Engineer: The target is a hemerythrin-like domain-containing protein from Bacillaceae.

Target sequence: MKRHEVLKPLSRHHMIGLHLALKLKRAGTKESRWTVKQILQDAEQFWKPDGLRHFREEEEFLLPAYAEVGDIEHPLIKLMLEEHKKIRASMDLLLKQSMATLEMNELGHLLEDHIRREEREIFPMIEQALPEDKLQQLAPYLH

Starting minibinder: MKSEYFLSDEEFRKKLEEIMSRPELRKKFLKLLEVYSSKNYAKDMMKIMKDEDIDFEEFLEIDEVLNNL

In silico complex, binder last:
């Protein structure tokens, strides 16, 4: 199923995030083709400012719009917000170079699971719940 | 952690053949291949994903092969 046009900017950022998640999952292992330094550079480019803005746009525009017609207490929404909190904290530690490679691997799994859940479960749920005119009203705010 | 993210040579060849057999997916793969190792890969990939209208599931197929090159 094709992503609704208004959500495509978020979805493209997810695709970059999946690439980073793979690198994080392999960090420090024989399977990594990237140094930890290269992975940190990629993580910084991913997170600042675009990753922070991505989470903010979901929290401040997408989810409030969903709340008008859907169940904002849905378990998937609660998990999404818990993961945002964990990912923000973990990205802070990562970019301060305060993270061991095992912790980088764990962050990679978290980021991958989070992105896949948004793309395969949460975004479809929101697209089905929101009328077309409500979706279109989000366009100026989702980058 | 096991090497669950690497494809065997046979799996890699099969997945690459699957991509190359679909003209639209092949085009998207080849464009992403040009930039996946670049210094500014995130910006370059973002532009290609937008220009070629690459969706999430297409990206998953392509990225799996790219990461096994």
């Amino acid at each position: 199923m094709k992503r609704h046009e208004v959500l495509k900017p978020l979805s493209r950022h997810h695709m970059i995030g999946l690439h980073l998640a793979l690198k994080l999952k392999r960090a420090g292992t024989k399977e990594s083709r990237w140094t930890v330094k290269q992975i940190l550079q990629d993580a910084e480019q991913f997170w600042k400012p675009d990753g922070l803005r991505h989470f903010r746009e979901e929290e401040e525009f997408l989810l409030p719009a969903y709340a008008e017609v859907g169940d904002i207490e849905h378990p998937l929404i609660k998990l999404m917000l818990e993961e945002h909190k964990k990912i923000r904290a973990s990205m802070d530690l990562l970019l301060k170079q305060s993270m061991a490679t095992l912790e980088m691997n764990e962050l990679g799994h978290l980021l991958e699971d989070h992105i896949r859940r948004e793309e395969r479960e949460i975004f479809p749920m929101i697209e089905q719940a929101l009328p077309e005119d409500k979706l279109q009203q989000l366009a100026p705010y989702l980058h | 952690m096991k090497s669950e993210y690497f494809l065997s040579d046979e799996e890699f060849r099969k997945k690459l053949e699957e991509i190359m057999s679909r003209p639209e997916l092949r085009k998207k793969f080849l464009k992403l291949l040009e930039v996946y190792s670049s210094k500014n890969y995130a910006k370059d990939m973002m532009k290609i994903m937008k220009d070629e209208d690459i969706d999430f599931e297409e990206f998953l197929e392509i990225d799996e092969v790219l990461n096994n090159l």

Analyst: Every structure and binding outcome here is a prediction from modeled complexes, not a measurement.

Engineer: The first candidate has binder mutations M46S and M49H. M46 rests against target R12 and H13, and M49 against target R12, M15 and I16. What happens?

Analyst: It is predicted to bind worse, so the start remains the incumbent, our best design so far. S46 only grazes target I16, while H49 keeps R12 and M15 but loses I16. Reduced nonpolar contact may be the cost.

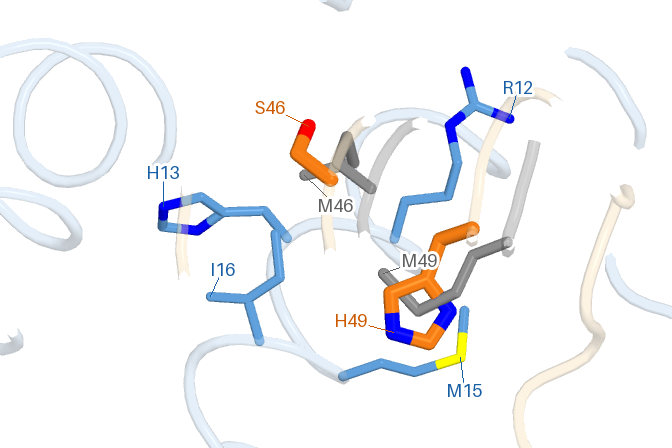
M46S and M49H near target R12, H13, M15 and I16, with old side chains gray, new ones orange and target residues blue. Only one of the repeated predictions is pictured each time, with dashes for its possible hydrogen bonds; some don't hold up in repeat predictions, and the text doesn't count them.

Engineer: What about Y5L with F59W? Y5 lies against target L22, K25 and R26, hydrogen bonding to R26 and H109. F59 touches target M15.

Analyst: The pair is predicted to be harmless, but isn't kept. The binder shifts, L5 retains only target K25, and W59 skims M15. New contacts from binder Y36 and Y41 may compensate.

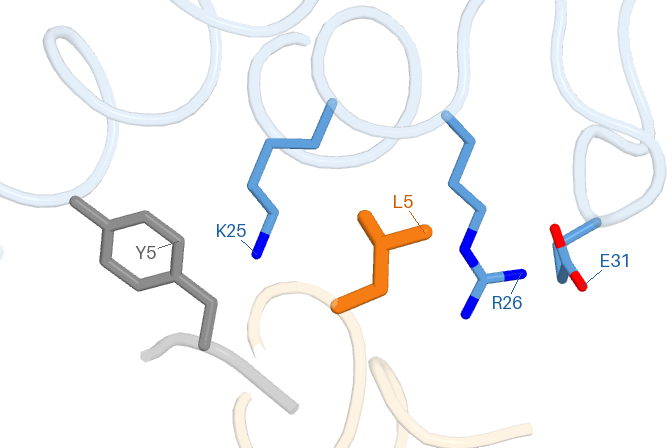
Y5L near target K25, R26 and E31, with the old binder overlaid on the new pose.

Engineer: Next come M49A and L60E. M49 covers target R12, M15 and I16, and L60 leans on target R116.

Analyst: The predicted effect is positive, making this the incumbent. E60 forms salt bridges with target R116 and R120, the latter previously paired with binder E57. A49 keeps only target R12, but binder M45 now covers M15 and I16. Charge pairing plausibly helps, though neither mutation is isolated.

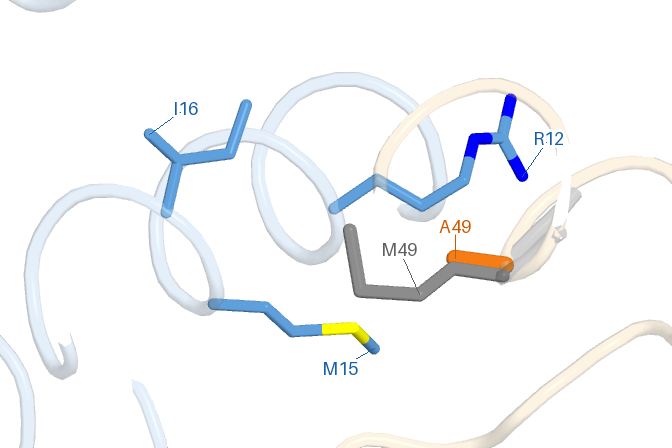
M49A beside target R12, M15 and I16.

Engineer: And F6L with D55S? F6 contacts target R26 and E31. D55 touches target K2 and hydrogen bonds to the R3 backbone.

Analyst: Predicted binding is about the same, so the incumbent stays. L6 keeps target E31, and S55 just brushes M15. New hydrogen bonds from binder S3 and D63 may offset the losses.

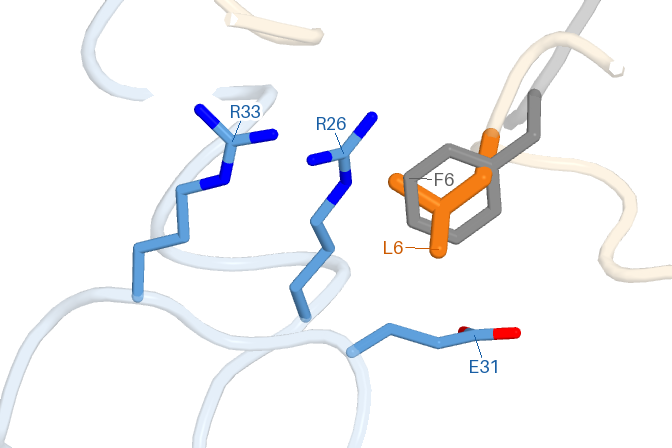
F6L near target R26, E31 and R33.

Engineer: What does Y5N do alone? In the incumbent, Y5 touches target K25 and R26, with a backbone hydrogen bond to R26.

Analyst: It is predicted to be helpful and joins M49A and L60E in the new incumbent. N5 hydrogen bonds to target K25, binder Y41 gains target I16, and binder N67 gains a backbone hydrogen bond to target R26. A small polar side chain may suit this charged patch.

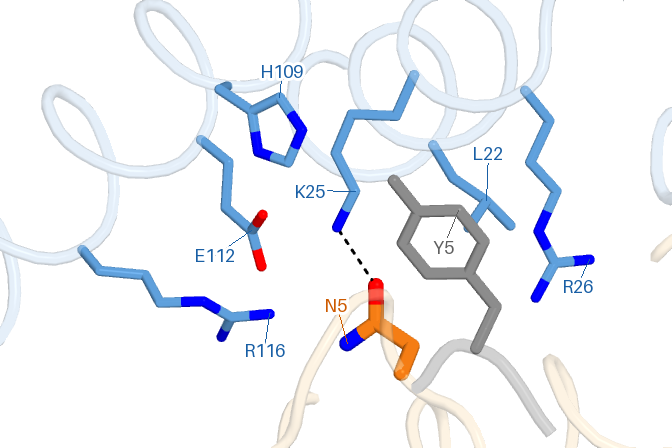
Y5N among target L22, K25, R26, H109, E112 and R116.

Engineer: Then L66V and N67S? L66 has no stable target contact, while N67 touches target L22 and makes that bond to R26.

Analyst: The predicted effect is neutral, and neither is adopted. V66 also lacks a steady partner, and S67 keeps both contacts, as a backbone bond needs no particular side chain. Binder Y41 also gains a hydrogen bond to the target's I16 backbone.

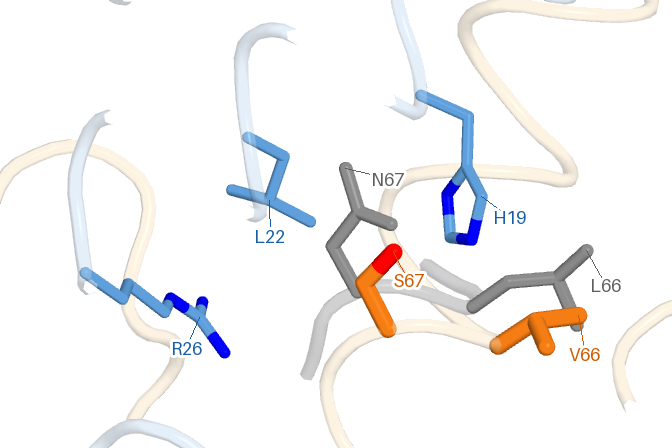
L66V and N67S near target H19, L22 and R26.

Engineer: Y36 sits against target H19. How does Y36R fare?

Analyst: It is predicted to be harmful. R36 loses that contact and approaches target R33, so an aromatic contact is probably traded for repulsion between positive charges.

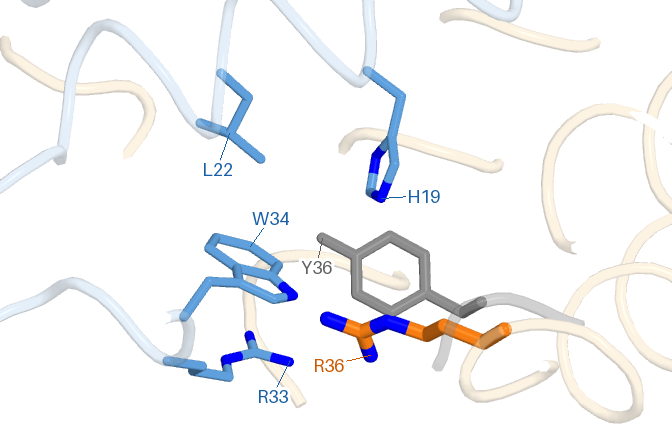
Y36R near target H19, L22, R33 and W34.

Engineer: Consider Y41F with N67S. Y41 nestles against target I16 and H19, and N67 meets target L22 and R26.

Analyst: This candidate is predicted to bind far worse, and can't be reliably placed on the target. N67S was tolerated alongside L66V, so suspicion falls on Y41F, which removes the tyrosine hydroxyl.

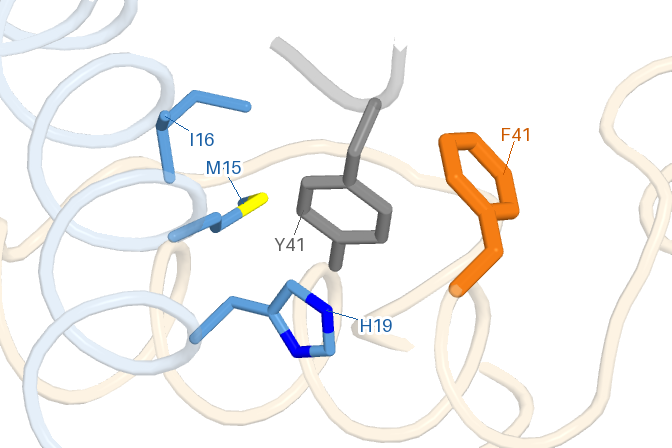
Y41F overlaid on the earlier pose, near target M15, I16 and H19.

Engineer: Suppose Y41F, at that same spot, comes with L69M. The backbone of L69 hydrogen bonds to target R33.

Analyst: The predicted effect is strongly negative, again without a dependable binding arrangement. Methionine could make the same backbone bond, which points toward the shared Y41F.

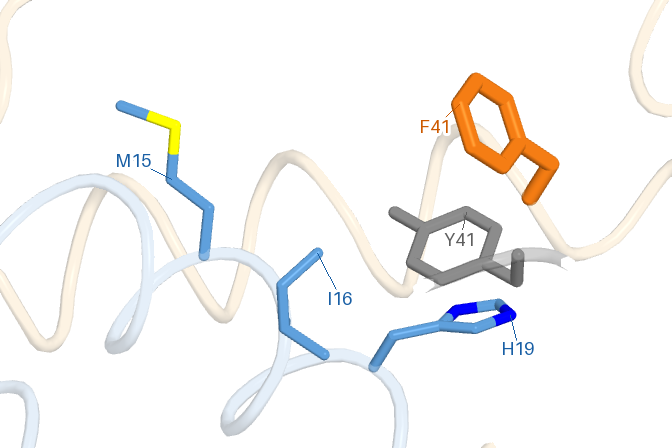
Y41F superimposed on the earlier pose, beside target M15, I16 and H19.

Engineer: What about E4Q and F56M? E4 touches target H109, and F56 sits among target H14, M15, L18, I115 and E119.

Analyst: Together they are predicted to be very harmful. Q4 hydrogen bonds to target K25 instead, M56 loses target I115, and binder D55 releases target K2 and R3. Flexible methionine may fill this largely nonpolar pocket less well than a ring, although E4Q could contribute.

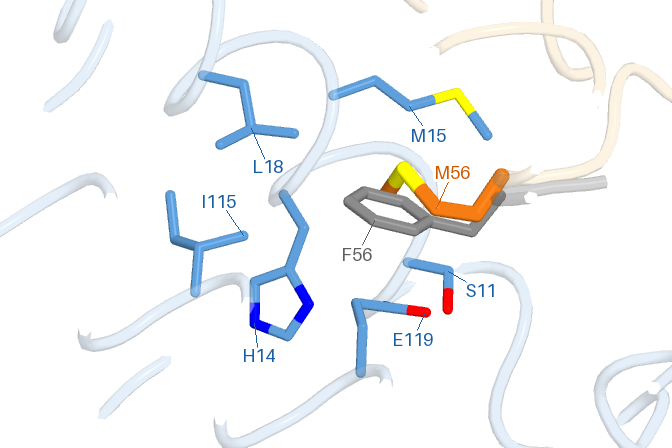
F56M among target S11, H14, M15, L18, I115 and E119.

Engineer: Next are M46W and I54D. M46 lies along target R12 and H13, and I54 grazes target M15.

Analyst: Predicted binding is far worse, with the binder's placement uncertain. Tryptophan may be too bulky, or aspartate may disturb the binder's loop by replacing a nonpolar residue. The two can't be separated.

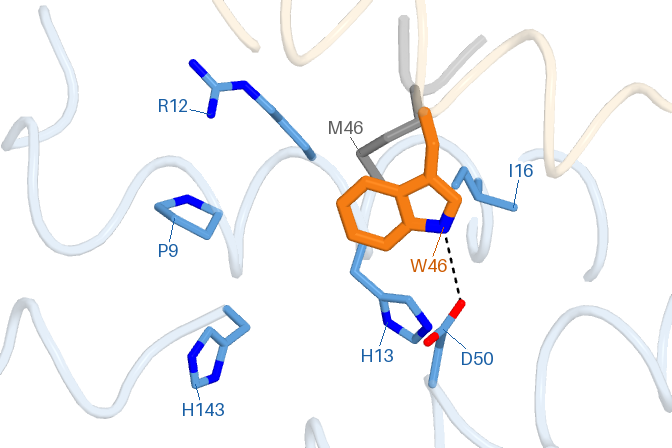
M46W near target P9, R12, H13 and I16.

Engineer: And D55Y with F59W? D55 engages target K2 and R3, while F59 now contacts target M15 and L18.

Analyst: The predicted effect is negative. W59 keeps both partners. Y55 lies against target K2 and K8 but loses the R3 bond, and binder D53 loses its salt bridge to K2. Similar losses were tolerated with D55S, so added bulk may matter more.

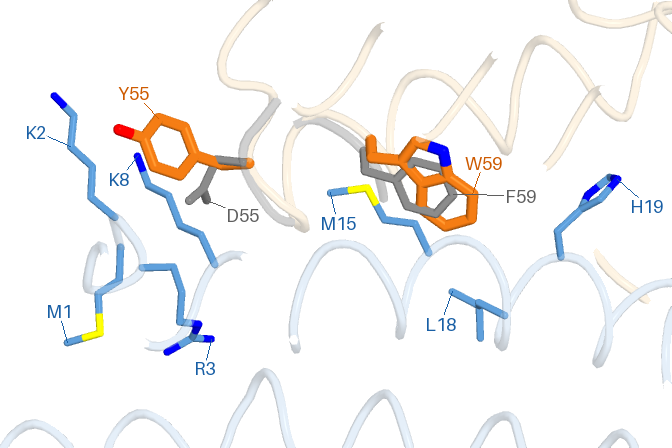
D55Y and F59W near target K2, R3, K8, M15 and L18.

Engineer: How about Y41F with D55P? Y41 contacts target I16 and H19, and D55 target K2 and R3.

Analyst: It is predicted to bind much worse, and no trustworthy complex emerges. Proline could distort the loop, but Y41F has now given this result with three different partners. The hydroxyl probably matters, perhaps through hydrogen bonding near target I16, though the incumbent shows no such bond.

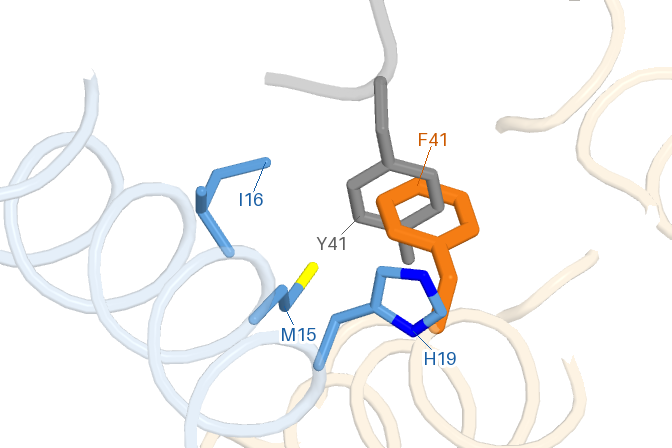
Y41F laid onto the earlier pose, with target M15, I16 and H19.

Engineer: What of M46R and E57N? M46 touches target R12 and H13, and E57 only skims target M1.

Analyst: The pair is predicted to be severely harmful, leaving the binding geometry unresolved. Arginine beside target R12 could be repelled. Serine, tryptophan and arginine at binder position 46 all appear in poorer candidates, suggesting methionine fits well, though each came with another mutation.

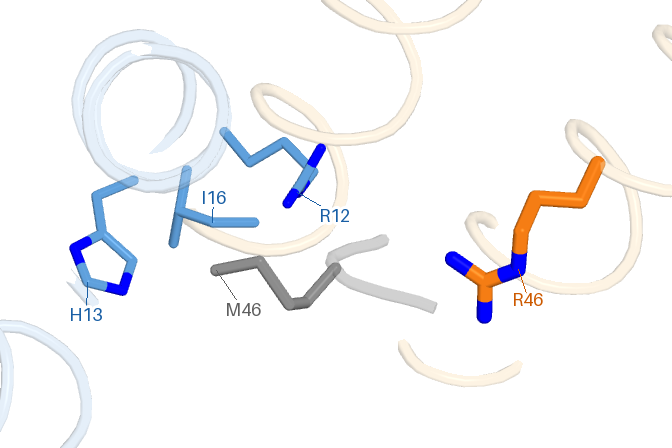
M46R overlaid on the earlier pose, near target R12, H13 and I16.

Engineer: Does E57M alone change anything, given that light contact with target M1?

Analyst: It is predicted to be harmless, and the incumbent stands. M57 brushes target M1 just as lightly. This charge seems dispensable, which makes M46R the likelier cause in the previous candidate.

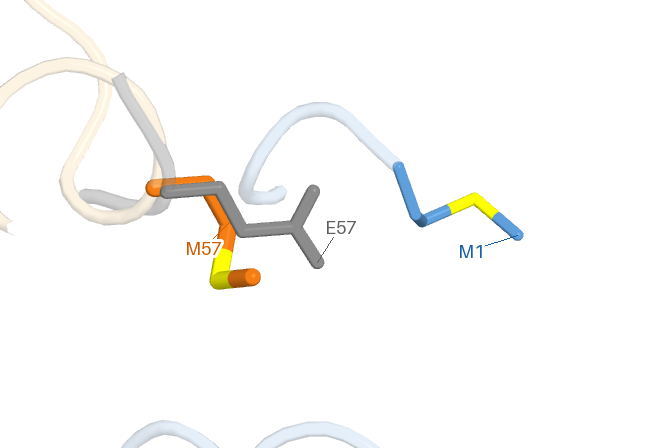
E57M beside target M1.

Engineer: Take F56V with E60T. F56 fills the pocket around target M15, L18 and I115, and E60 bridges target R116 and R120.

Analyst: The candidate is predicted to bind worse. V56 touches target S11, M15 and E119 but loses H14, L18 and I115. T60 hydrogen bonds to target R116, while binder E57 takes over R120. An underfilled pocket and weaker charge pairing may both contribute.

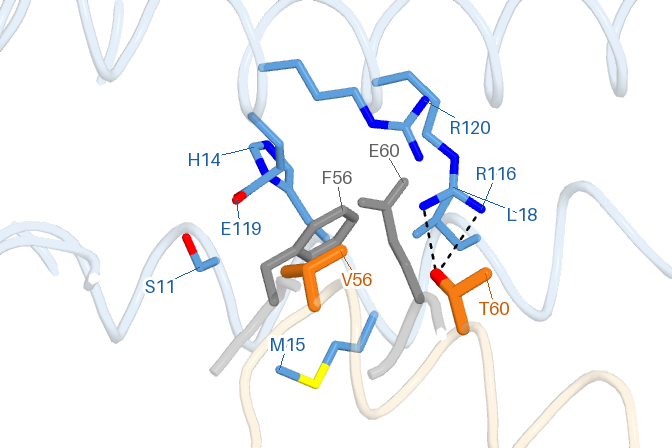
F56V and E60T near target H14, M15, L18, R116, E119 and R120.

Engineer: And E60W with N67F? E60 pairs with those target arginines, and N67 meets target L22 and R26.

Analyst: Their predicted effect is negative. W60 lies against target L18 and R116, and F67 spreads across target H19, L22, K23, R26 and W34. The extra contact apparently can't replace E60's salt bridges and N67's backbone bond.

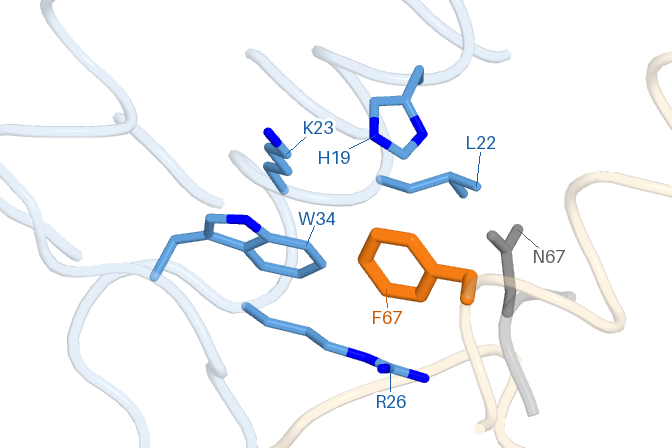
N67F among target H19, L22, K23, R26 and W34.

Engineer: L69 bonds to target R33 through its backbone. What does L69F do?

Analyst: Predicted binding hardly changes, so it isn't kept. F69 loses the bond and only grazes target R33, suggesting that the binder's tip contributes little.

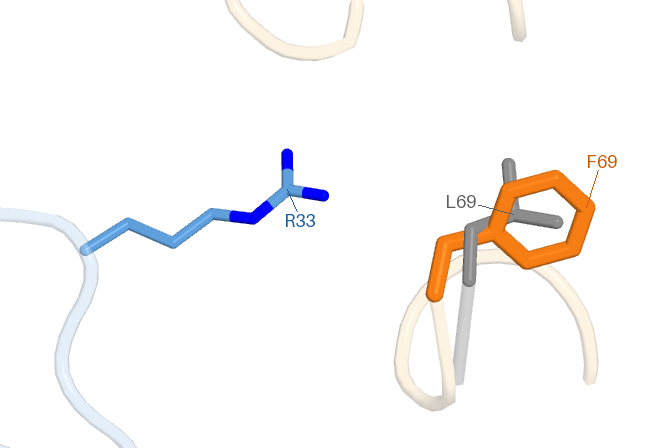
L69F beside target R33.

Engineer: What about E4D, where E4 touches target H109?

Analyst: It is predicted to be harmless, without displacing the incumbent. D4 loses target H109 and comes near the similarly charged target E31. The contacts don't explain why this costs nothing apparent.

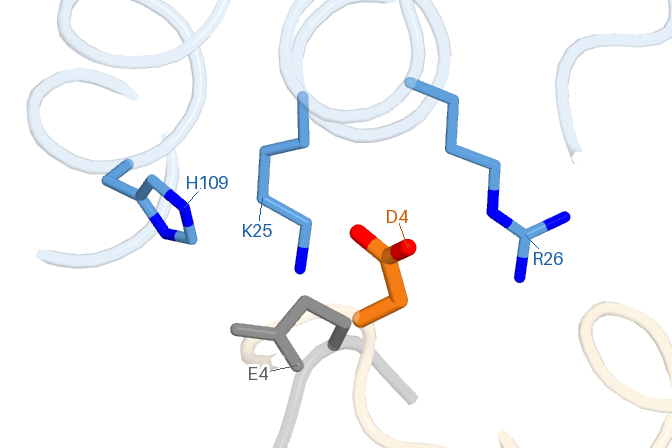
E4D near target K25, R26 and H109.

Engineer: Which design is best overall?

Analyst: The incumbent carrying Y5N, M49A and L60E, which is predicted to bind far better than the start, with a confidently modeled interface.

Final sequence: MKSENFLSDEEFRKKLEEIMSRPELRKKFLKLLEVYSSKNYAKDMMKIAKDEDIDFEEFEEIDEVLNNL

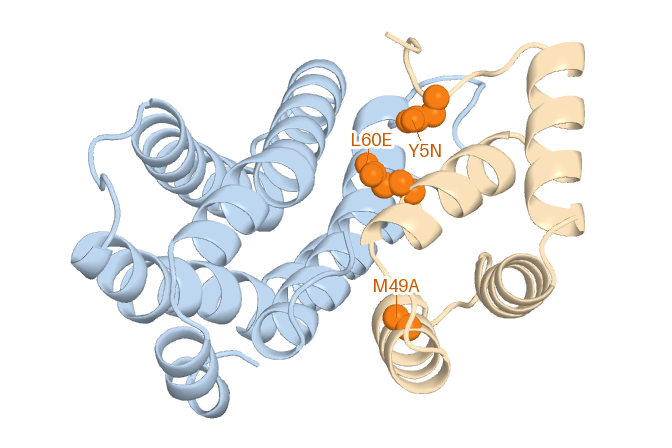
The whole final complex, with the target pale blue, the binder pale orange and the mutated side chains as orange spheres.

Engineer: What does this target want from a binder?

Analyst: The predictions favor aromatic and nonpolar side chains over the target's M15, I16, L18 and H19. On the binder, that means phenylalanine at 56 reaching target I115, tyrosines at 36 and 41, and M45 and F59 alongside. Binder M46 suits target R12 and H13, while alanine suffices at 49.

Around that patch, they favor polar partners for the target's positive charges: binder E60 for R116 and R120, D53 for K2 and K8, and N5 for K25. Binder positions 57, 66 and 69 look tolerant.

They disfavor arginine at binder position 36. With less certainty, because the mutations came in pairs, they also disfavor removing the Y41 hydroxyl, replacing M46, shrinking F56 or giving up the charge at 60.